# Designing a minibinder against a universal stress protein

The target is a universal stress protein from Pseudomonadota.

Target sequence: MSIKTILCAIDVSSNDRDAKVLKQAARMAEVEGAKLDVITVLPDFGMSLVGSFFDSEFHEKAVEHAHDALQDAVSEALGADTNENIRHIVATGNTYEEILKLAEASEADLIVVGAHKPDLAEKVLGPNSARVARYAKVSVMIVRD

Starting minibinder: QKELGKLSNDEFLDELFKTYFRYRRKGLSFKDAKFDEKDWTPEQKKIYDEVKKKTEAADAKHEGY

Co-folded model of the target and the binder:
């Protein structure tokens, strides 16, 4: 079994502390000689079926700034040189569905996600990471803190 | 705190988004950002209100990973 593409998902619109998730995905990509893609999924900012012109400009700016935040997060975790070799994707919509959709479209062989921020509660997985693991058609690595 | 009232509407919106992502990455909300609104134009105030409304609605639905 060959891993040629790895998709790592992180959440730039919350305090997820994604450095460890990114580092594990990058280590797997290096070991396997695989390409690394990183996705973040923005919430729907209230675009209607018939959006106003302001809603369109709002959405475009939200995506642009999310992409900048994603670039910064990956560069901070992995360094600028490694970041330059990574594809950065911003999607909007339902978080787990957009992750799975991109994984299929990019023919990812492995999806890497974090667990929800660990605390002393018995919660092990956030709802979107759990759904990715449940519905993915490829291997899923869940990086715990 | 940056003085935002002298910016164009486009630049003003850019600064609001920069603030939104910076605050969310710190575990804070957009409403926790304190702005000096003294010199804001009526249109800038409207832009701010829309950003606040849309981001709060989106954050309320956000489940995280």
């Amino acid at each position: 079994m060959s891993i040629k593409t790895i998709l790592c998902a992180i959440d730039v619109s919350s305090n997820d502390r994604d450095a460890k998730v990114l580092k594990q995905a990058a280590r797997m990509a290096e070991v396997e000689g695989a390409k690394l893609d990183v996705i973040t999924v923005l919430p729907d900012f209230g675009m209607s079926l018939v959006g106003s012109f302001f809603d369109s400009e709002f959405h475009e700016k939200a995506v642009e700034h999310a992409h900048d935040a994603l670039q910064d997060a990956v560069s901070e975790a992995l360094g600028a040189d490694t970041n330059e070799n990574i594809r950065h994707i911003v999607a909007t919509g339902n978080t787990y569905e957009e992750i799975l959709k991109l994984a299929e479209a990019s023919e990812a062989d492995l999806i890497v996600v974090g667990a929800h921020k660990p605390d002393l509660a018995e919660k092990v997985l956030g709802p979107n990471s759990a759904r990715v693991a449940r519905y993915a058609k490829v291997s899923v690595m869940i990086v715990r803190d | 705190q940056k003085e935002l009232g002298k910016l164009s509407n486009d630049e003003f919106l850019d600064e609001l988004f920069k603030t939104y992502f910076r605050y969310r990455r710190k575990g804070l909300s957009f409403k926790d950002a304190k702005f000096d609104e003294k010199d804001w134009t009526p249109e800038q105030k409207k832009i701010y209100d829309e950003v606040k409304k849309k981001t709060e609605a989106a954050d309320a639905k956000h489940e995280g990973y």

All structures and binding outcomes here are predictions, with no affinity measurements behind them.

## Step 1: D14N and R25D

What happens when the binder's first helix takes D14N and R25D together?

Result: The design is predicted to bind far worse, with no reliable placement on the target. Binder Asp14 normally pairs with target Lys61, and binder Arg25 with target Asp18. Neutralizing one charge and reversing the other probably disrupts both pairings, though their effects cannot be separated here.

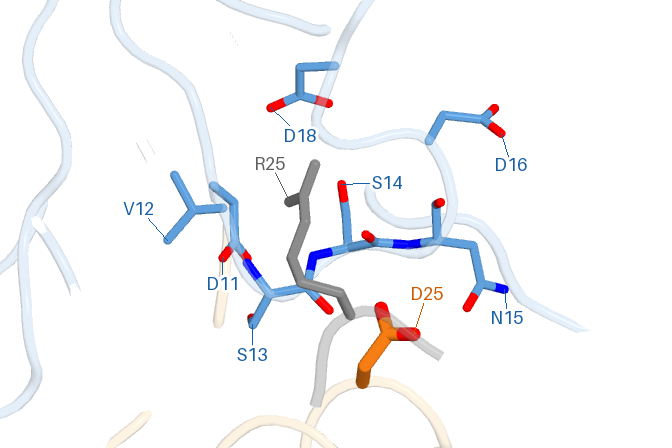
R25D near target Asp11, Val12, Ser14 and Asp18, with the old side chain gray, the new one orange and target residues blue. Dashes in these pictures mark polar contacts in a single prediction; the text goes by what most predictions agree on, which may be fewer bonds.

## Step 2: L13Y and F17L

Does trading aromatic and aliphatic side chains along that helix, through L13Y and F17L, help?

Result: The modelled interface deteriorates. Binder Tyr13 adds contact with target Glu57 and Phe58, but binder Leu17 cannot reach target Ala62 as the phenylalanine does. The smaller side chain may underfill this site, although either mutation could be responsible.

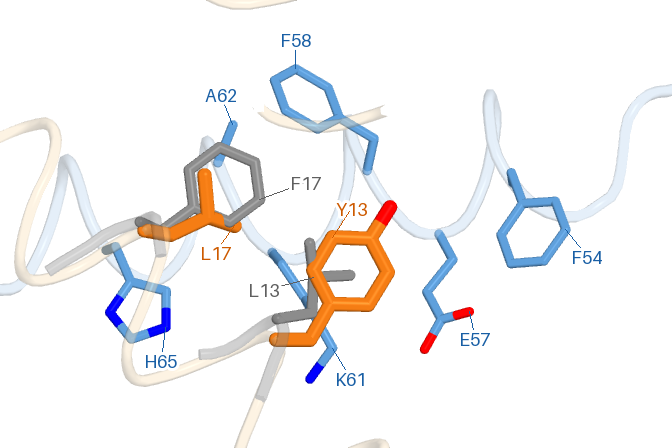
L13Y and F17L beside target Glu57, Phe58, Lys61, Ala62 and His65.

## Step 3: K26N and Y65S

How does the binder fare with K26N in its first helix and Y65S at its C-terminus?

Result: Predicted affinity is much lower, and the binding pose becomes uncertain. Binder Lys26 only grazes target Asn15, whereas binder Tyr65 nestles against target Ala9, Ile10, Asp11, Thr95 and Ile99. Losing that ring is the likelier cause.

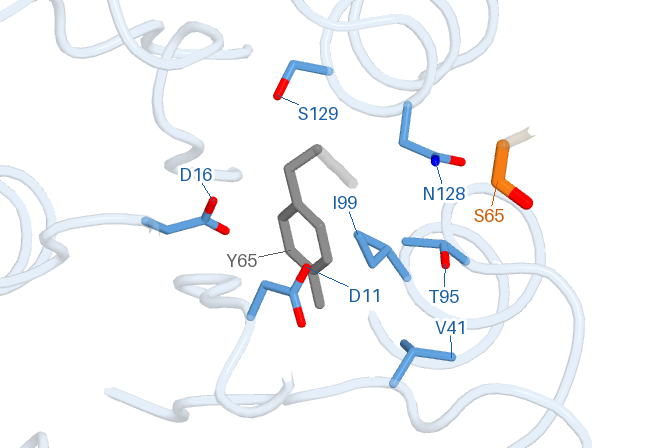
Y65S, overlaid on the earlier pose, near target Asp11, Val41, Thr95 and Ile99.

## Step 4: G27L and K54E

What follows from G27L in a binder loop and K54E in the second helix?

Result: The pair is predicted to weaken binding greatly. Binder Lys54 lies against target Phe54 and Phe58 and forms a salt bridge with target Asp55. Glutamate gives these up and merely brushes target Met47, while binder Leu27 finds no lasting partner and the pose shifts. Charge repulsion is plausible, but replacing a flexible glycine could also contribute.

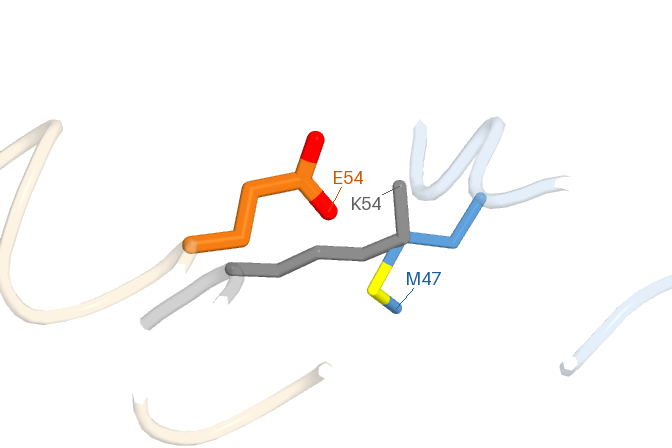
K54E near target Met47, with the old binder overlaid on the new pose.

## Step 5: F17Y

What does a single added hydroxyl, from F17Y, do to the binder?

Result: The modelled interface deteriorates sharply. Tyrosine keeps the phenylalanine's contacts with target Phe58, Lys61, Ala62 and His65, and even hydrogen-bonds to the Phe58 backbone. Binder Arg25 loses its bond to target Ser14, but the contacts hardly explain so large a drop. Burying a polar group here may be costly.

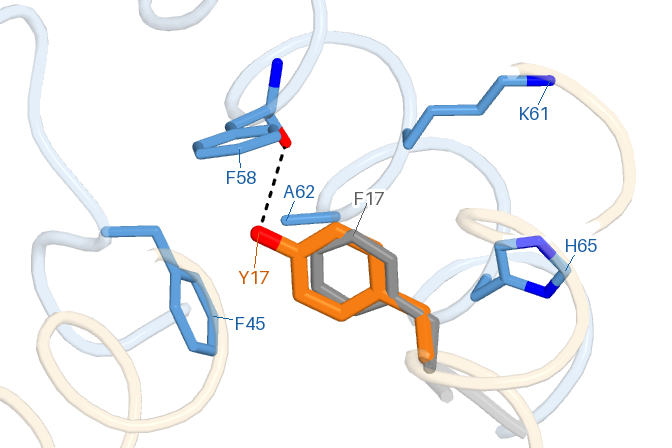
F17Y among target Phe45, Phe58, Lys61, Ala62 and His65.

## Step 6: F17E

How does an acid at the same position, F17E, compare?

Result: The binder is predicted to bind far worse, and no dependable pose emerges. Although target Lys61 is nearby, a carboxylate presumably cannot replace a ring resting on target Phe58 and Ala62.

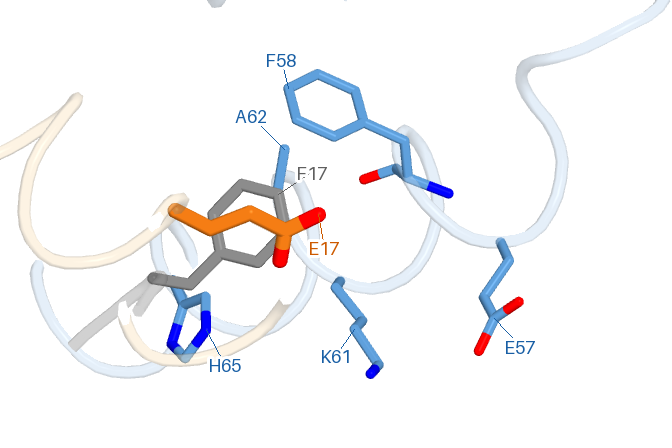
F17E beside target Glu57, Phe58, Lys61, Ala62 and His65.

## Step 7: D14N

What does D14N do on its own?

Result: Predicted affinity is much lower. Binder Asn14 still hydrogen-bonds to target His65, but loses its packing there and the salt bridge to target Lys61. Binder Arg25 also releases the backbone of target Asp11. The negative charge seems valuable despite nearby target Glu64, and this mutation alone could account for a large drop in step 1.

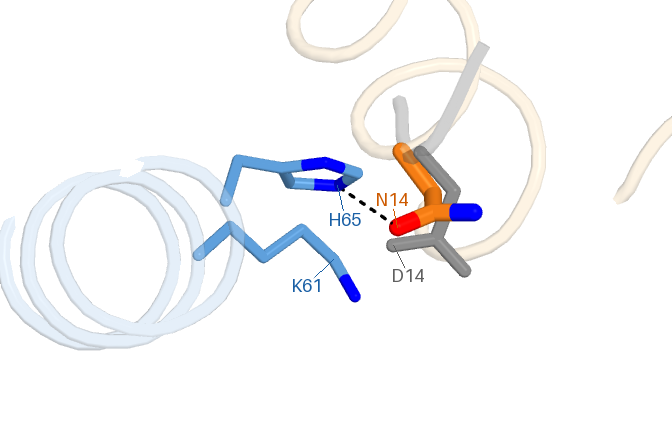
D14N next to target Lys61 and His65.

## Step 8: K2I and K54R

What comes of K2I near the binder's N-terminus, together with K54R?

Result: The modelled interface improves, and this becomes the running best, carrying both mutations forward. Binder Arg54 keeps the salt bridge to target Asp55 and the contact with Phe58, while trading target Phe54 for Phe45. Its flat, charged tip may suit this mix of acid and aromatic rings. Position 2 makes no persistent contact either way, so arginine is the likelier contributor, though it is not tested alone.

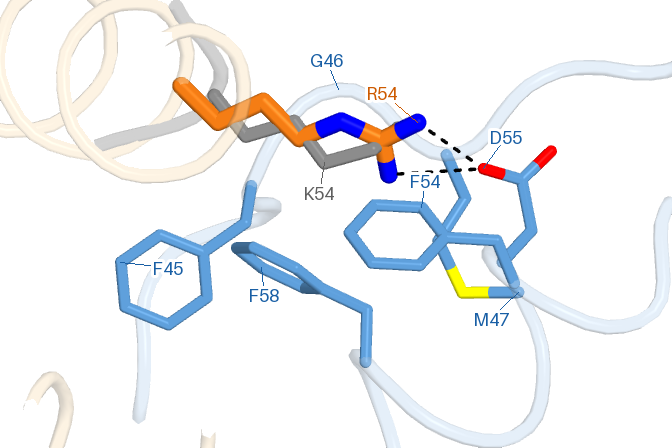
K54R among target Phe45, Phe54, Asp55 and Phe58.

## Step 9: F17G

What if F17G removes that binder side chain altogether?

Result: This is predicted to weaken binding severely, leaving no trustworthy pose. Glycine offers nothing to cover target Phe58, Lys61, Ala62 and His65, and may also destabilize the binder's helix.

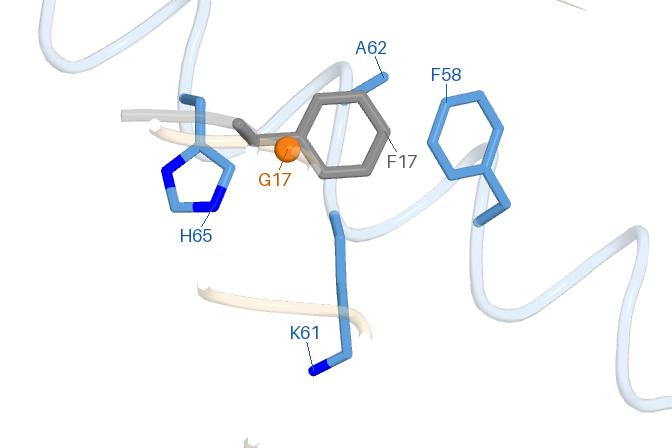
F17G facing target Phe58, Lys61, Ala62 and His65.

## Step 10: E63G

How does the binder's C-terminal tail respond to E63G?

Result: The design is predicted to bind worse. Binder Glu63 touches target Pro127 and pairs with target Arg131, while glycine only skims target Asn128. Binder Arg24 and Arg25 lose hydrogen bonds too, suggesting that the salt bridge helps hold the wider interface in place.

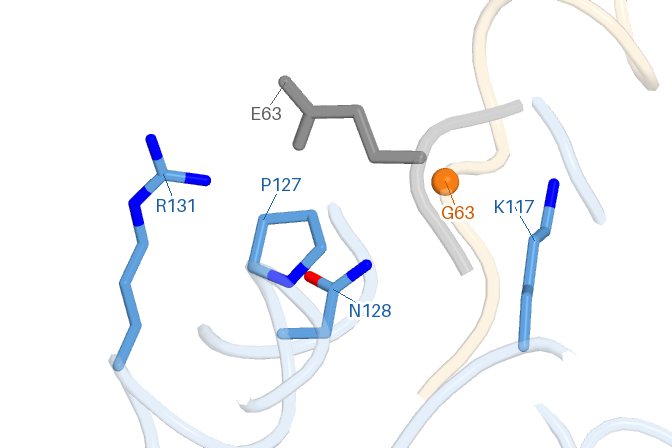
E63G near target Lys117, Pro127, Asn128 and Arg131.

## Step 11: K26H and K61E

What is the effect of K26H and K61E, one in each of these binder helices?

Result: Predicted affinity is far lower. Neither position holds a firm target contact before or after, so direct contacts do not explain it. Binder Arg25 does rearrange, leaving target Asp11, Val12 and Asp18 for Asp16 and Glu76, which hints at an indirect effect.

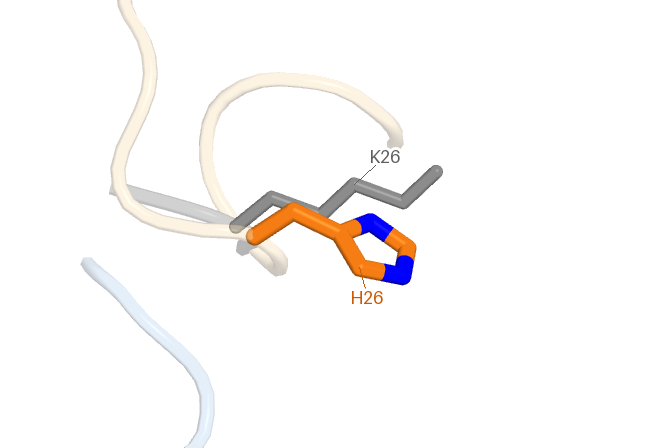
K26H, with no target residue close enough to draw.

## Step 12: R54I

How does a purely hydrophobic side chain, from R54I, perform in the second helix?

Result: The modelled interface deteriorates. Binder Ile54 still meets target Phe45 and Phe58 but cannot form the salt bridge to target Asp55. Taken with step 4, this suggests the position needs positive charge as well as packing.

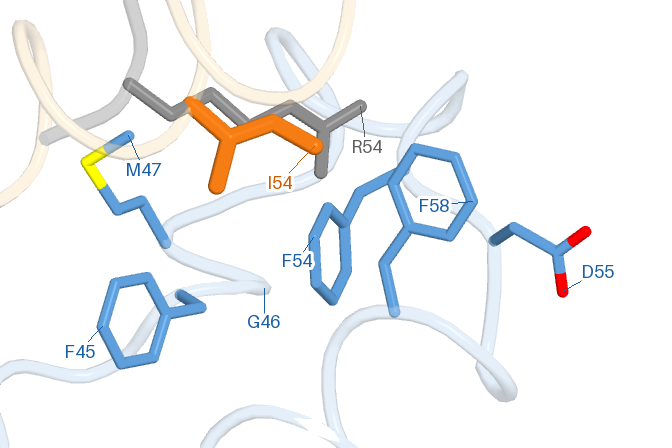
R54I among target Phe45, Phe54, Asp55 and Phe58.

## Step 13: H62K

What does H62K do in the binder's tail?

Result: It is predicted to strengthen binding and joins the running best. Histidine makes a hydrogen bond to target Asp11, whereas lysine forms a salt bridge with it and hydrogen-bonds to target Ser13. A longer, reliably charged side chain probably suits this acidic loop, even though binder Tyr20 and Tyr65 lose some contacts.

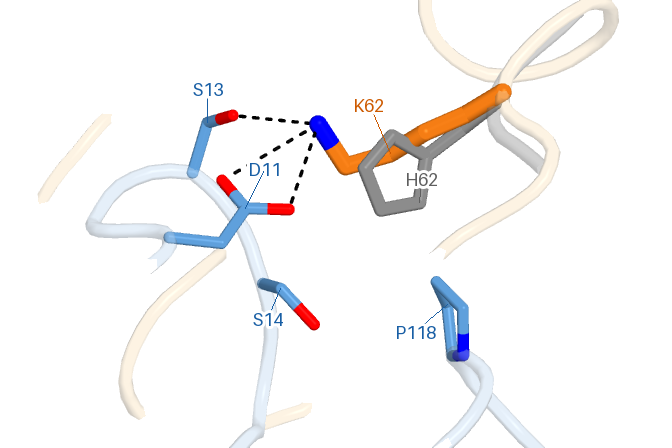
H62K near target Asp11, Ser13, Ser14 and Pro118.

## Step 14: F17K and E63K

What happens with lysines at two other binder positions, F17K and E63K?

Result: The design is predicted to bind far worse and has no credible pose. One mutation replaces the ring on target Phe58 with a charged chain, and the other turns the partner of target Arg131 positive. Either could be damaging.

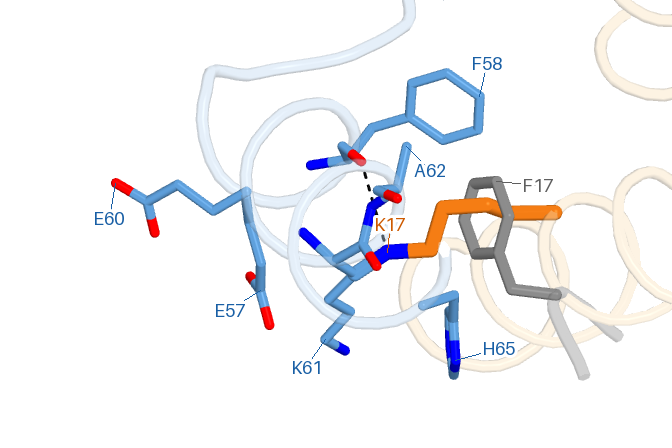
F17K beside target Glu57, Phe58, Lys61, Ala62 and His65.

## Step 15: K61S

Does shortening a side chain in the binder's second helix, with K61S, matter?

Result: Predicted affinity is essentially unchanged, and the running best keeps its lysine. Neither residue consistently touches the target here. The drop in step 11 therefore probably reflects the added acid, K26H or both, rather than the missing lysine.

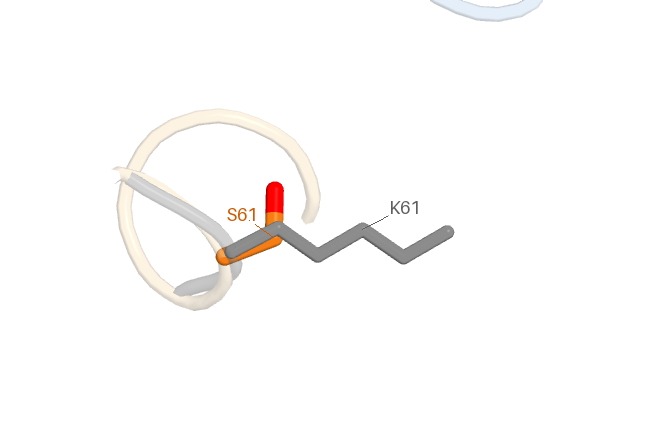
K61S, with no target residue within drawing range.

## Step 16: T55F

What does a larger side chain in that helix, from T55F, bring?

Result: The design is predicted to bind better and becomes the running best. Binder Thr55 touches only target Phe45, while phenylalanine reaches both Phe45 and Phe58. Binder Tyr20 and Arg54 also gain packing, although a few other contacts lapse. The new ring likely fills out an aromatic cluster shared by the two proteins.

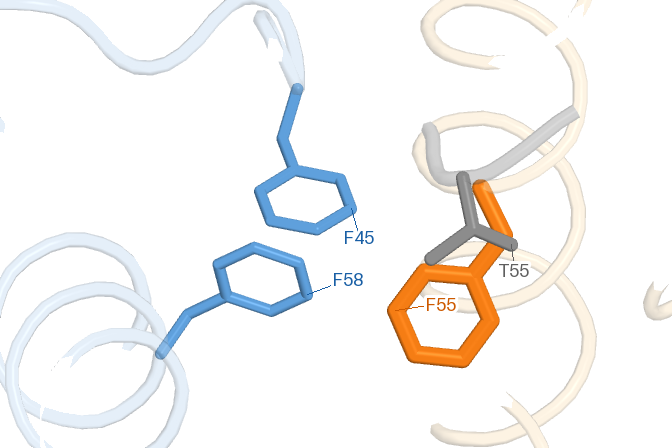
T55F with target Phe45 and Phe58.

## Step 17: F17Q and Y65H

How do F17Q in the first helix and Y65H at the C-terminus compare with the running best?

Result: Predicted affinity is much lower, with no well-defined pose. Glutamine puts a polar group where the binder's ring covers target Phe58 and Ala62. Histidine probably cannot match tyrosine's reach among target Ile10, Thr95 and Ile99. Their separate contributions are unknown.

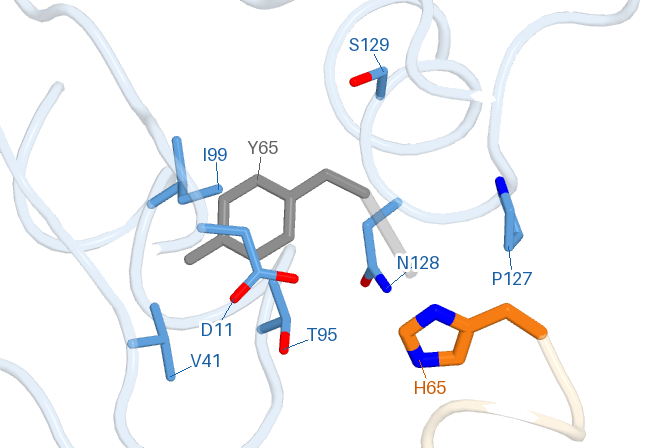
Y65H, overlaid on the earlier pose, near target Asp11, Val41, Thr95 and Ile99.

## The overall best

The design from step 16 combines K2I, K54R, T55F and H62K, and is predicted to bind far better than the starting minibinder.

Final sequence: QIELGKLSNDEFLDELFKTYFRYRRKGLSFKDAKFDEKDWTPEQKKIYDEVKKRFEAADAKKEGY

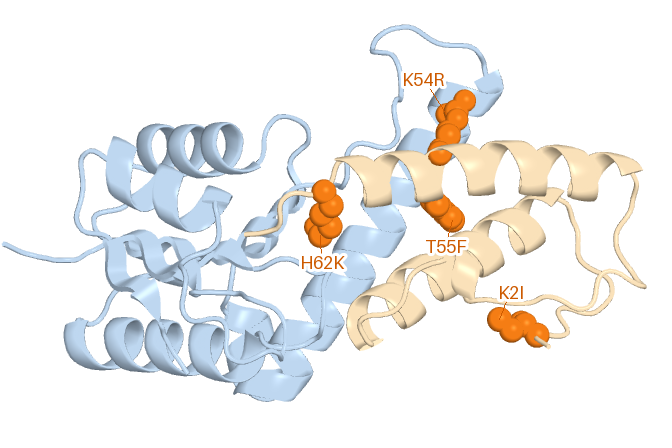
The final complex, with the target pale blue, the binder pale orange and side chains that differ from the start as orange spheres.

## What this target wants from a binder

The predictions favor aromatic packing surrounded by matched charges. Binder position 17 prefers phenylalanine against target Phe58 and Ala62, and position 55 benefits from a ring reaching target Phe45 and Phe58. Binder Tyr65 appears to anchor the tail, although it is only changed alongside other mutations. Binder Phe21, never varied, adds packing against target Val12, His65 and Ala66.

Among charges, the models favor binder Asp14 opposite target Lys61, Arg54 opposite target Asp55, Lys62 opposite target Asp11 and Glu63 opposite target Arg131. Binder Arg25, which engages target Asp16 and Asp18, also looks worth keeping. The predictions argue against removing or reversing these charges, and against any smaller or more polar residue at position 17, even tyrosine.